# Antibody recognition of a glutaredoxin-dependent peroxiredoxin

The site on this glutaredoxin-dependent peroxiredoxin, from the BOP clade of grasses, posed a mixed chemical problem. Its loops and helices displayed nonpolar side chains beside charged residues and backbone groups. A binder had to cover the hydrocarbon while compensating polar atoms for the water it displaced.

Target sequence: MERKSSSSGCQGAYTGVCSQSHVPSYKNNIDKLKAKGIDSVICVAVNDPYVLNGWAEKLQAKDAIEFYGDLDGSFHKSLDLEIDLSAALLGRRSHRWSAFVDDGKIKAFNVEKAPSDFKVSGAEVILDQI

Starting antibody Fv: VH: QVQLQESGPGLVKPSETLSLTCTVSGFDDYIFSIHWVRQAPGKGLEWLGVINYFGKTHYNTPFTSRLTISVDTSKNQFSLKLSSVTAADTAVYYCARQDLVLDDHWGQGTLVTVSS VL: EIVLTQSPDFQSVTPKEKVTITCRASQSIGDRLHWYQQKPDQSPKLLIKHATESMSGIPSRFSGSGSGTDFTLTINSLEAEDAATYYCQQYKQLPLTFGQGTKLEIK

The prefixes H: and L: mark the antibody's heavy and light chains, target residues have no prefix, and numbering is sequential along each chain. Every structure and outcome described here was computed, and none was measured. Each variant was made from, and compared with, the best design so far, called the baseline.

## H:Leu100 to Ala and L:Leu94 to Asn

H:Leu100 in CDR-H3 lay against Gln11, Thr15 and Pro115, while L:Leu94 in CDR-L3 touched Ala87. The variant ranked lower. It could not be placed reliably on the target. Both edits removed hydrocarbon that probably supported packing, but their effects could not be separated.

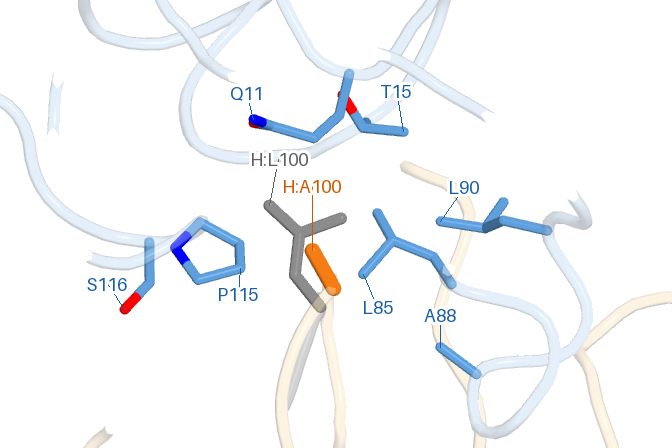
H:Leu100 (gray) to Ala (orange), with target residues in blue, including Gln11, Thr15 and Pro115. Dashes in these pictures mark polar contacts in a single prediction; the text goes by what most predictions agree on, which may be fewer bonds.

## H:Tyr30 to Arg

In CDR-H1, H:Tyr30 rested on the helical residues Ser19, Gln20, Lys58 and Leu59. Arginine was predicted to be severely damaging. No dependable binding geometry emerged, but a flexible cation was presumably a poor substitute for a flat ring on this patch.

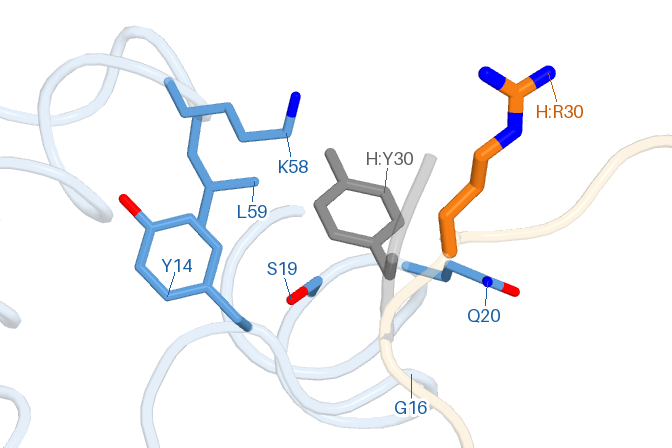
H:Tyr30 to Arg, overlaid on the baseline pose near Ser19, Gln20, Lys58 and Leu59.

## H:Ile31 to Val and H:Leu100 to Ser

H:Ile31 in CDR-H1 packed against Tyr14, and their backbones shared a hydrogen bond. H:Leu100 covered Gln11, Thr15 and Pro115. With both shortened, the modelled interaction got weaker. The new contacts were uncertain. Like the alanine variant, this one suggested a need for nonpolar bulk at H:100, although neither isolated that position.

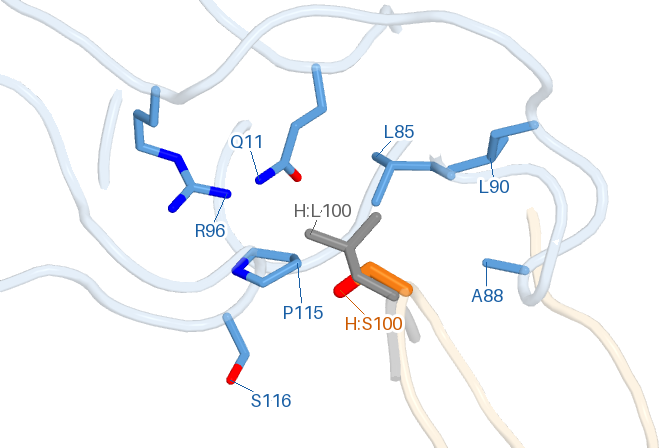
H:Leu100 to Ser, with Gln11, Leu85 and Pro115 among the target residues shown.

## H:Tyr30 to Arg and H:Lys56 to Phe

This variant replaced the tyrosine on the helical patch together with H:Lys56, a CDR-H2 residue that grazed Leu89. It ranked far lower. Its placement was unresolved. The arginine edit alone had caused a large drop, and phenylalanine evidently did not rescue it.

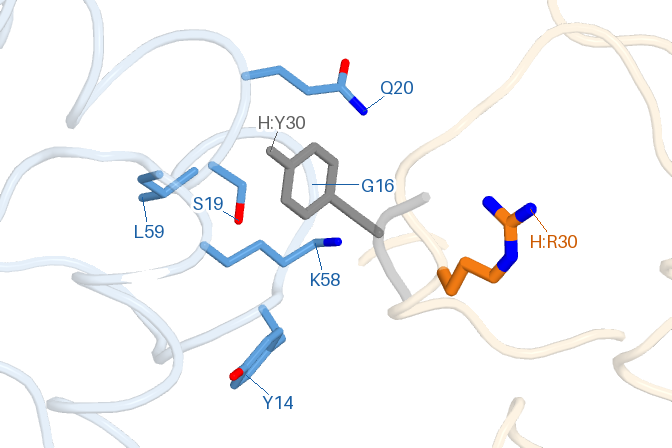
H:Tyr30 to Arg, superimposed on the baseline pose beside Gln20 and Lys58.

## H:Ser33 to Val and L:His50 to Ile

H:Ser33 in CDR-H1 made marginal contact with Ala88 and Leu89, and L:His50 in CDR-L2 lay against Ala114 and Pro115. Together the edits were predicted to be highly damaging. Without a trustworthy pose the cause remained open, though beta-branched side chains may have fitted poorly despite their nonpolar neighbours.

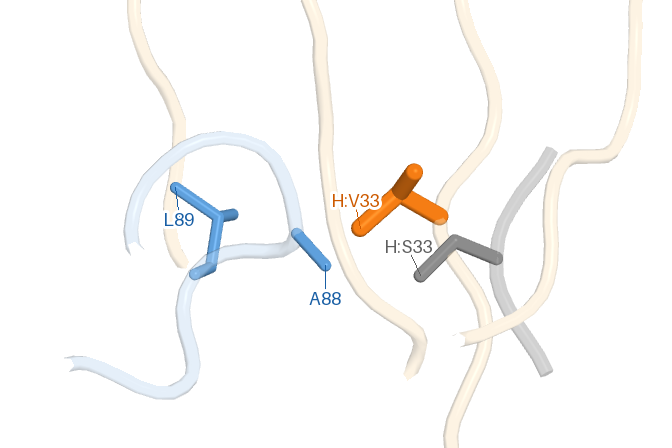
H:Ser33 to Val beside Ala88 and Leu89.

## H:Tyr30 to Asp

Aspartate replaced the ring that covered Ser19, Gln20, Lys58 and Leu59. The modelled interaction became much weaker. No contacts could be assigned with confidence. A carboxylate might have paired with Lys58, yet both charges had now fared badly, pointing to loss of the ring as the common cause.

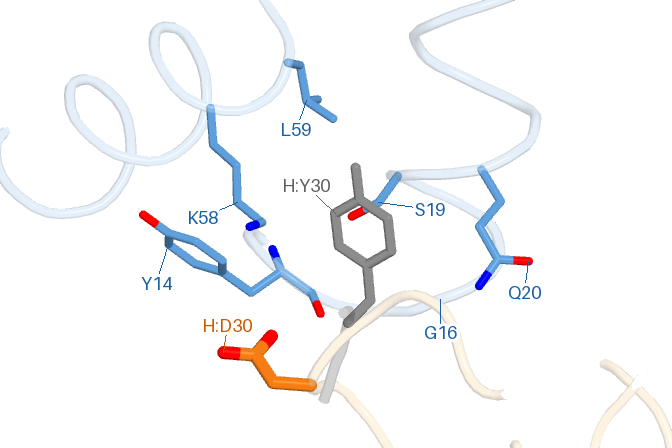
H:Tyr30 to Asp, laid onto the baseline pose near Ser19, Gln20 and Lys58.

## H:Asp99 to Ser and L:Tyr91 to Val

H:Asp99 in CDR-H3 hydrogen-bonded to the backbone of Gly16 and Val17, whereas L:Tyr91 in CDR-L3 only brushed Ala87. This pair ranked far below the baseline. The complex was poorly defined. Carboxylates suit the exposed NH groups at the start of a helix, so serine may have forfeited an anchor, although losing the tyrosine could also have mattered.

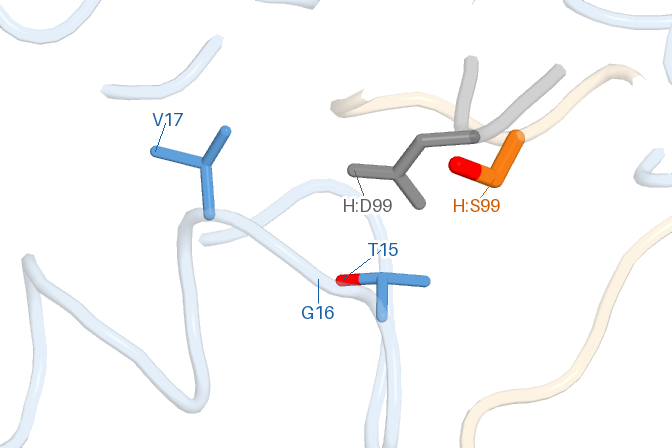
H:Asp99 to Ser with Thr15, Gly16 and Val17.

## H:Tyr30 to Glu and H:Gln98 to Met

H:Tyr30 sat on the helical patch, and H:Gln98 in CDR-H3 touched Ala88. Replacing both was predicted to be very damaging. No reliable pose was obtained. Glutamate's extra reach apparently did not make up for the ring, and methionine's contribution was unknown.

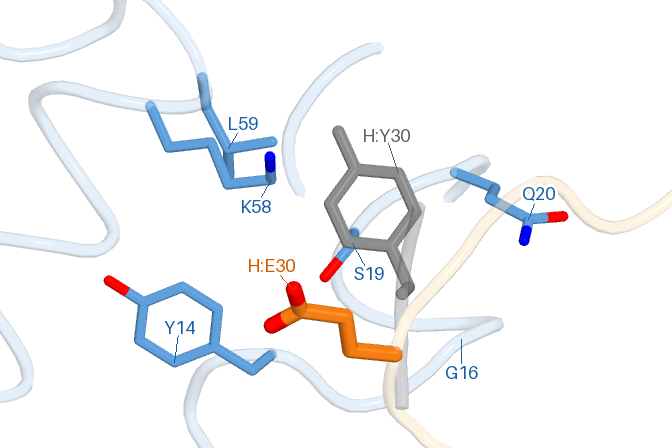
H:Tyr30 to Glu, overlaid on the baseline pose by Gln20, Lys58 and Leu59.

## L:Lys49 to Pro

The framework residue L:Lys49 formed a salt bridge with Asp117. Proline was predicted to be tolerated, ranking about level, and was not carried forward. It made no persistent contact, but L:His50 gained packing on Lys113 and a hydrogen bond to its backbone, and L:Thr52 also hydrogen-bonded to Lys113. These gains may have offset the lost ion pair.

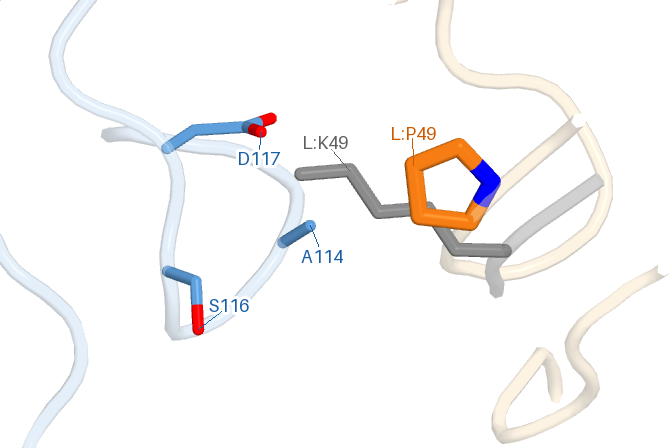
L:Lys49 to Pro near Ala114, Ser116 and Asp117.

## H:Tyr53 to Thr

H:Tyr53 in CDR-H2 had no lasting contact with the target. The threonine variant ranked higher and became the baseline. Threonine made no steady contact either. Elsewhere, L:Thr52 gained a hydrogen bond to Lys113, and H:Leu100 lost its packing against Thr15. These shifts did not clearly explain the improvement.

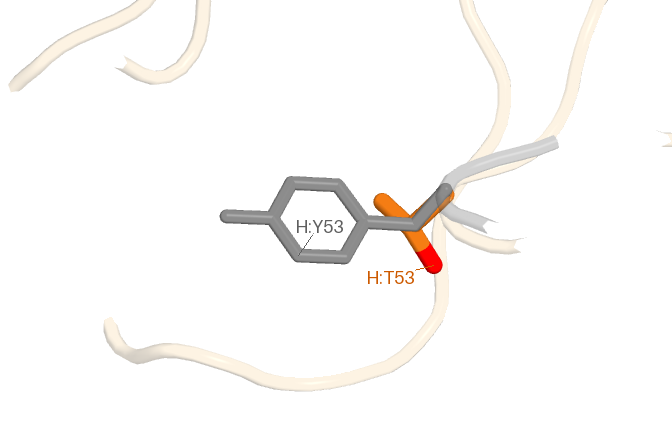
H:Tyr53 to Thr, with no target residue close enough to draw.

## H:Tyr30 to Val and L:Leu94 to Ser

In the new baseline, H:Tyr30 touched Tyr14, Gly16, Ser19, Gln20 and Lys58, and L:Leu94 still met Ala87. The edits made the modelled interaction far weaker. The variant's geometry was uncertain. A small hydrophobe seemed no more able to replace the ring than the charged residues, though serine may have shared the cost.

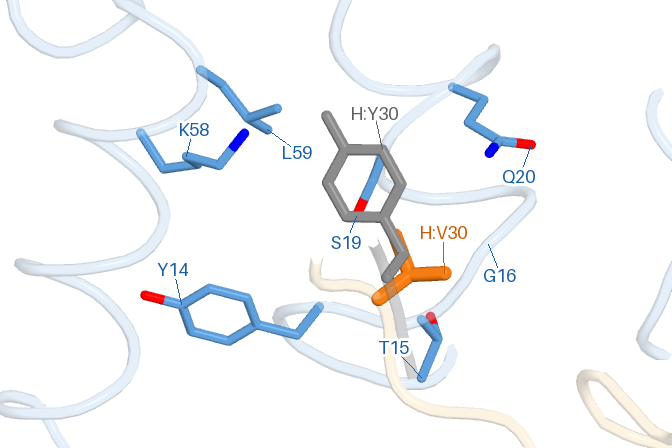
H:Tyr30 to Val near Tyr14, Gly16, Ser19, Gln20 and Lys58.

## H:Ile31 to Tyr and H:Gln98 to Ala

H:Ile31 held Tyr14 through packing and a backbone hydrogen bond, while H:Gln98 lay against Ala88. The combination was predicted to be strongly advantageous, and both edits entered the baseline.

H:Tyr31 kept the backbone bond, packed against Thr15 and Leu90, and hydrogen-bonded to the backbone of Ala88. H:Ala98 had no regular contact, and the bonds from H:Asp99 to Gly16 and from L:Thr52 to Lys113 disappeared. Tyrosine's ring and hydroxyl probably helped by bridging two target loops, perhaps using room vacated by glutamine, but neither edit was tested alone.

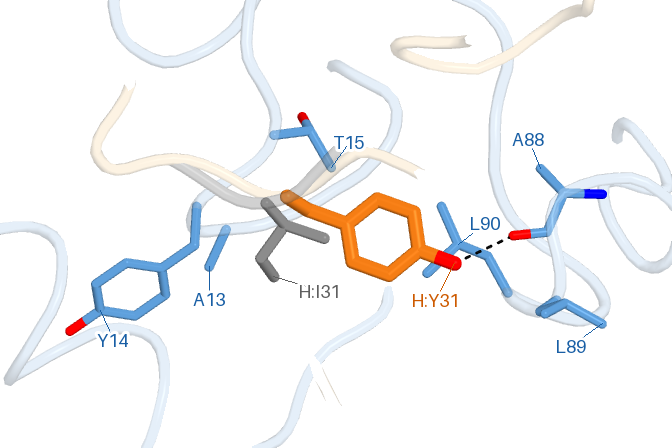
H:Ile31 to Tyr among Tyr14, Thr15, Ala88 and Leu90.

## H:Asp29 to Ile and H:Asp103 to Ile

H:Asp29 in CDR-H1 formed a salt bridge with Lys58, and H:Asp103 in CDR-H3 had no consistent target partner. The variant ranked higher, so both edits were kept.

Neither isoleucine engaged the target steadily. Instead, H:Asp28 took over the salt bridge, and H:Tyr31 gained packing on Tyr14 and a backbone-to-backbone bond with Gly16. H:Tyr30 lost contact with Tyr14, Ser19 and Gln20. The benefit may have come from a rearrangement of CDR-H1, and it could not be assigned to either edit.

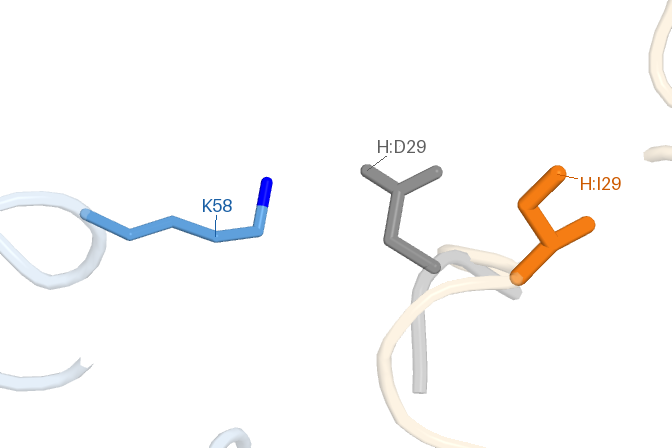
H:Asp29 to Ile beside Lys58.

## L:Arg32 to Asp and L:Gln93 to Ser

L:Arg32 in CDR-L1 hydrogen-bonded to the backbone of Asp84, and L:Gln93 in CDR-L3 skimmed Ala87. The modelled interaction was essentially unchanged, and the baseline was retained. L:Asp32 lacked the hydrogen bond, L:Ser93 still skimmed Ala87, and H:Leu102 gained packing against Ser116. The lost bond was perhaps worth little, or was compensated by the new contact.

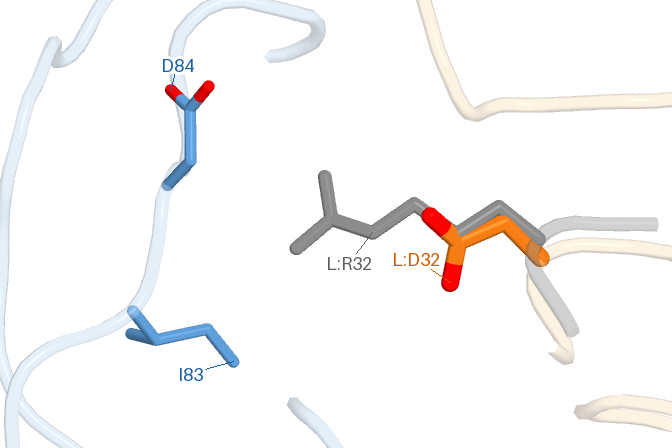
L:Arg32 to Asp near Ile83 and Asp84.

## The final design

The best design carried H:Asp29 to Ile, H:Ile31 to Tyr, H:Tyr53 to Thr, H:Gln98 to Ala and H:Asp103 to Ile. It ranked far higher than the start, and its interface was predicted with confidence.

Final sequence: VH: QVQLQESGPGLVKPSETLSLTCTVSGFDIYYFSIHWVRQAPGKGLEWLGVINTFGKTHYNTPFTSRLTISVDTSKNQFSLKLSSVTAADTAVYYCARADLVLIDHWGQGTLVTVSS VL: EIVLTQSPDFQSVTPKEKVTITCRASQSIGDRLHWYQQKPDQSPKLLIKHATESMSGIPSRFSGSGSGTDFTLTINSLEAEDAATYYCQQYKQLPLTFGQGTKLEIK

Some contacts differed from those seen when the edits were introduced. H:Tyr31 now packed against Tyr14, Ser19, Gln20 and Lys58, while H:Tyr30 touched only Lys58. H:Thr53 met Tyr14 and hydrogen-bonded to its backbone. Explanations drawn from any single model therefore remained tentative.

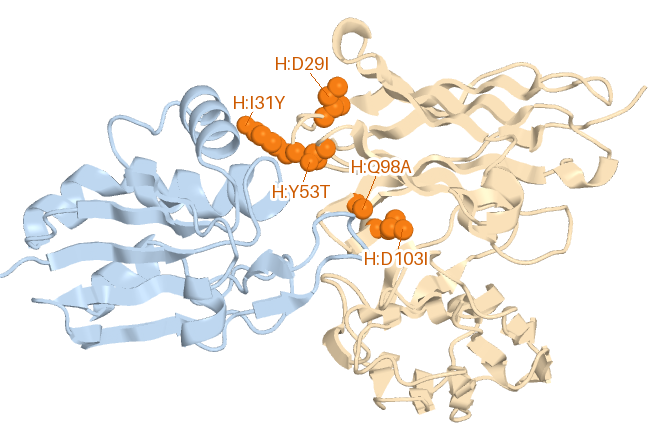
The final complex, with the target pale blue, the binder pale orange and side chains that differ from the start as orange spheres.

## What the target asked of a binder

The predictions favored aromatic residues in CDR-H1: tyrosine at H:30, and tyrosine at H:31 in combination with alanine at H:98. In CDR-H3 they favored aspartate at H:99, facing the Gly16 and Val17 backbone, and leucine at H:100, against Leu85 and Pro115, although this evidence came from paired edits. Threonine was preferred to tyrosine at H:53, and isoleucines were jointly preferred to aspartates at H:29 and H:103, with H:Asp28 pairing with Lys58. In the final model, the nonpolar H:Phe54, H:Val101 and L:Leu94 helped cover the loop from Ala87 to Leu90.

The polar contacts of L:Arg32 and L:Lys49 appeared replaceable. The predictions argued most clearly against a charge at H:30. Less directly, they argued against valine there, against shrinking H:Asp99 or H:Leu100, against small polar residues at L:94, and against beta-branched residues at H:33 and L:50 together.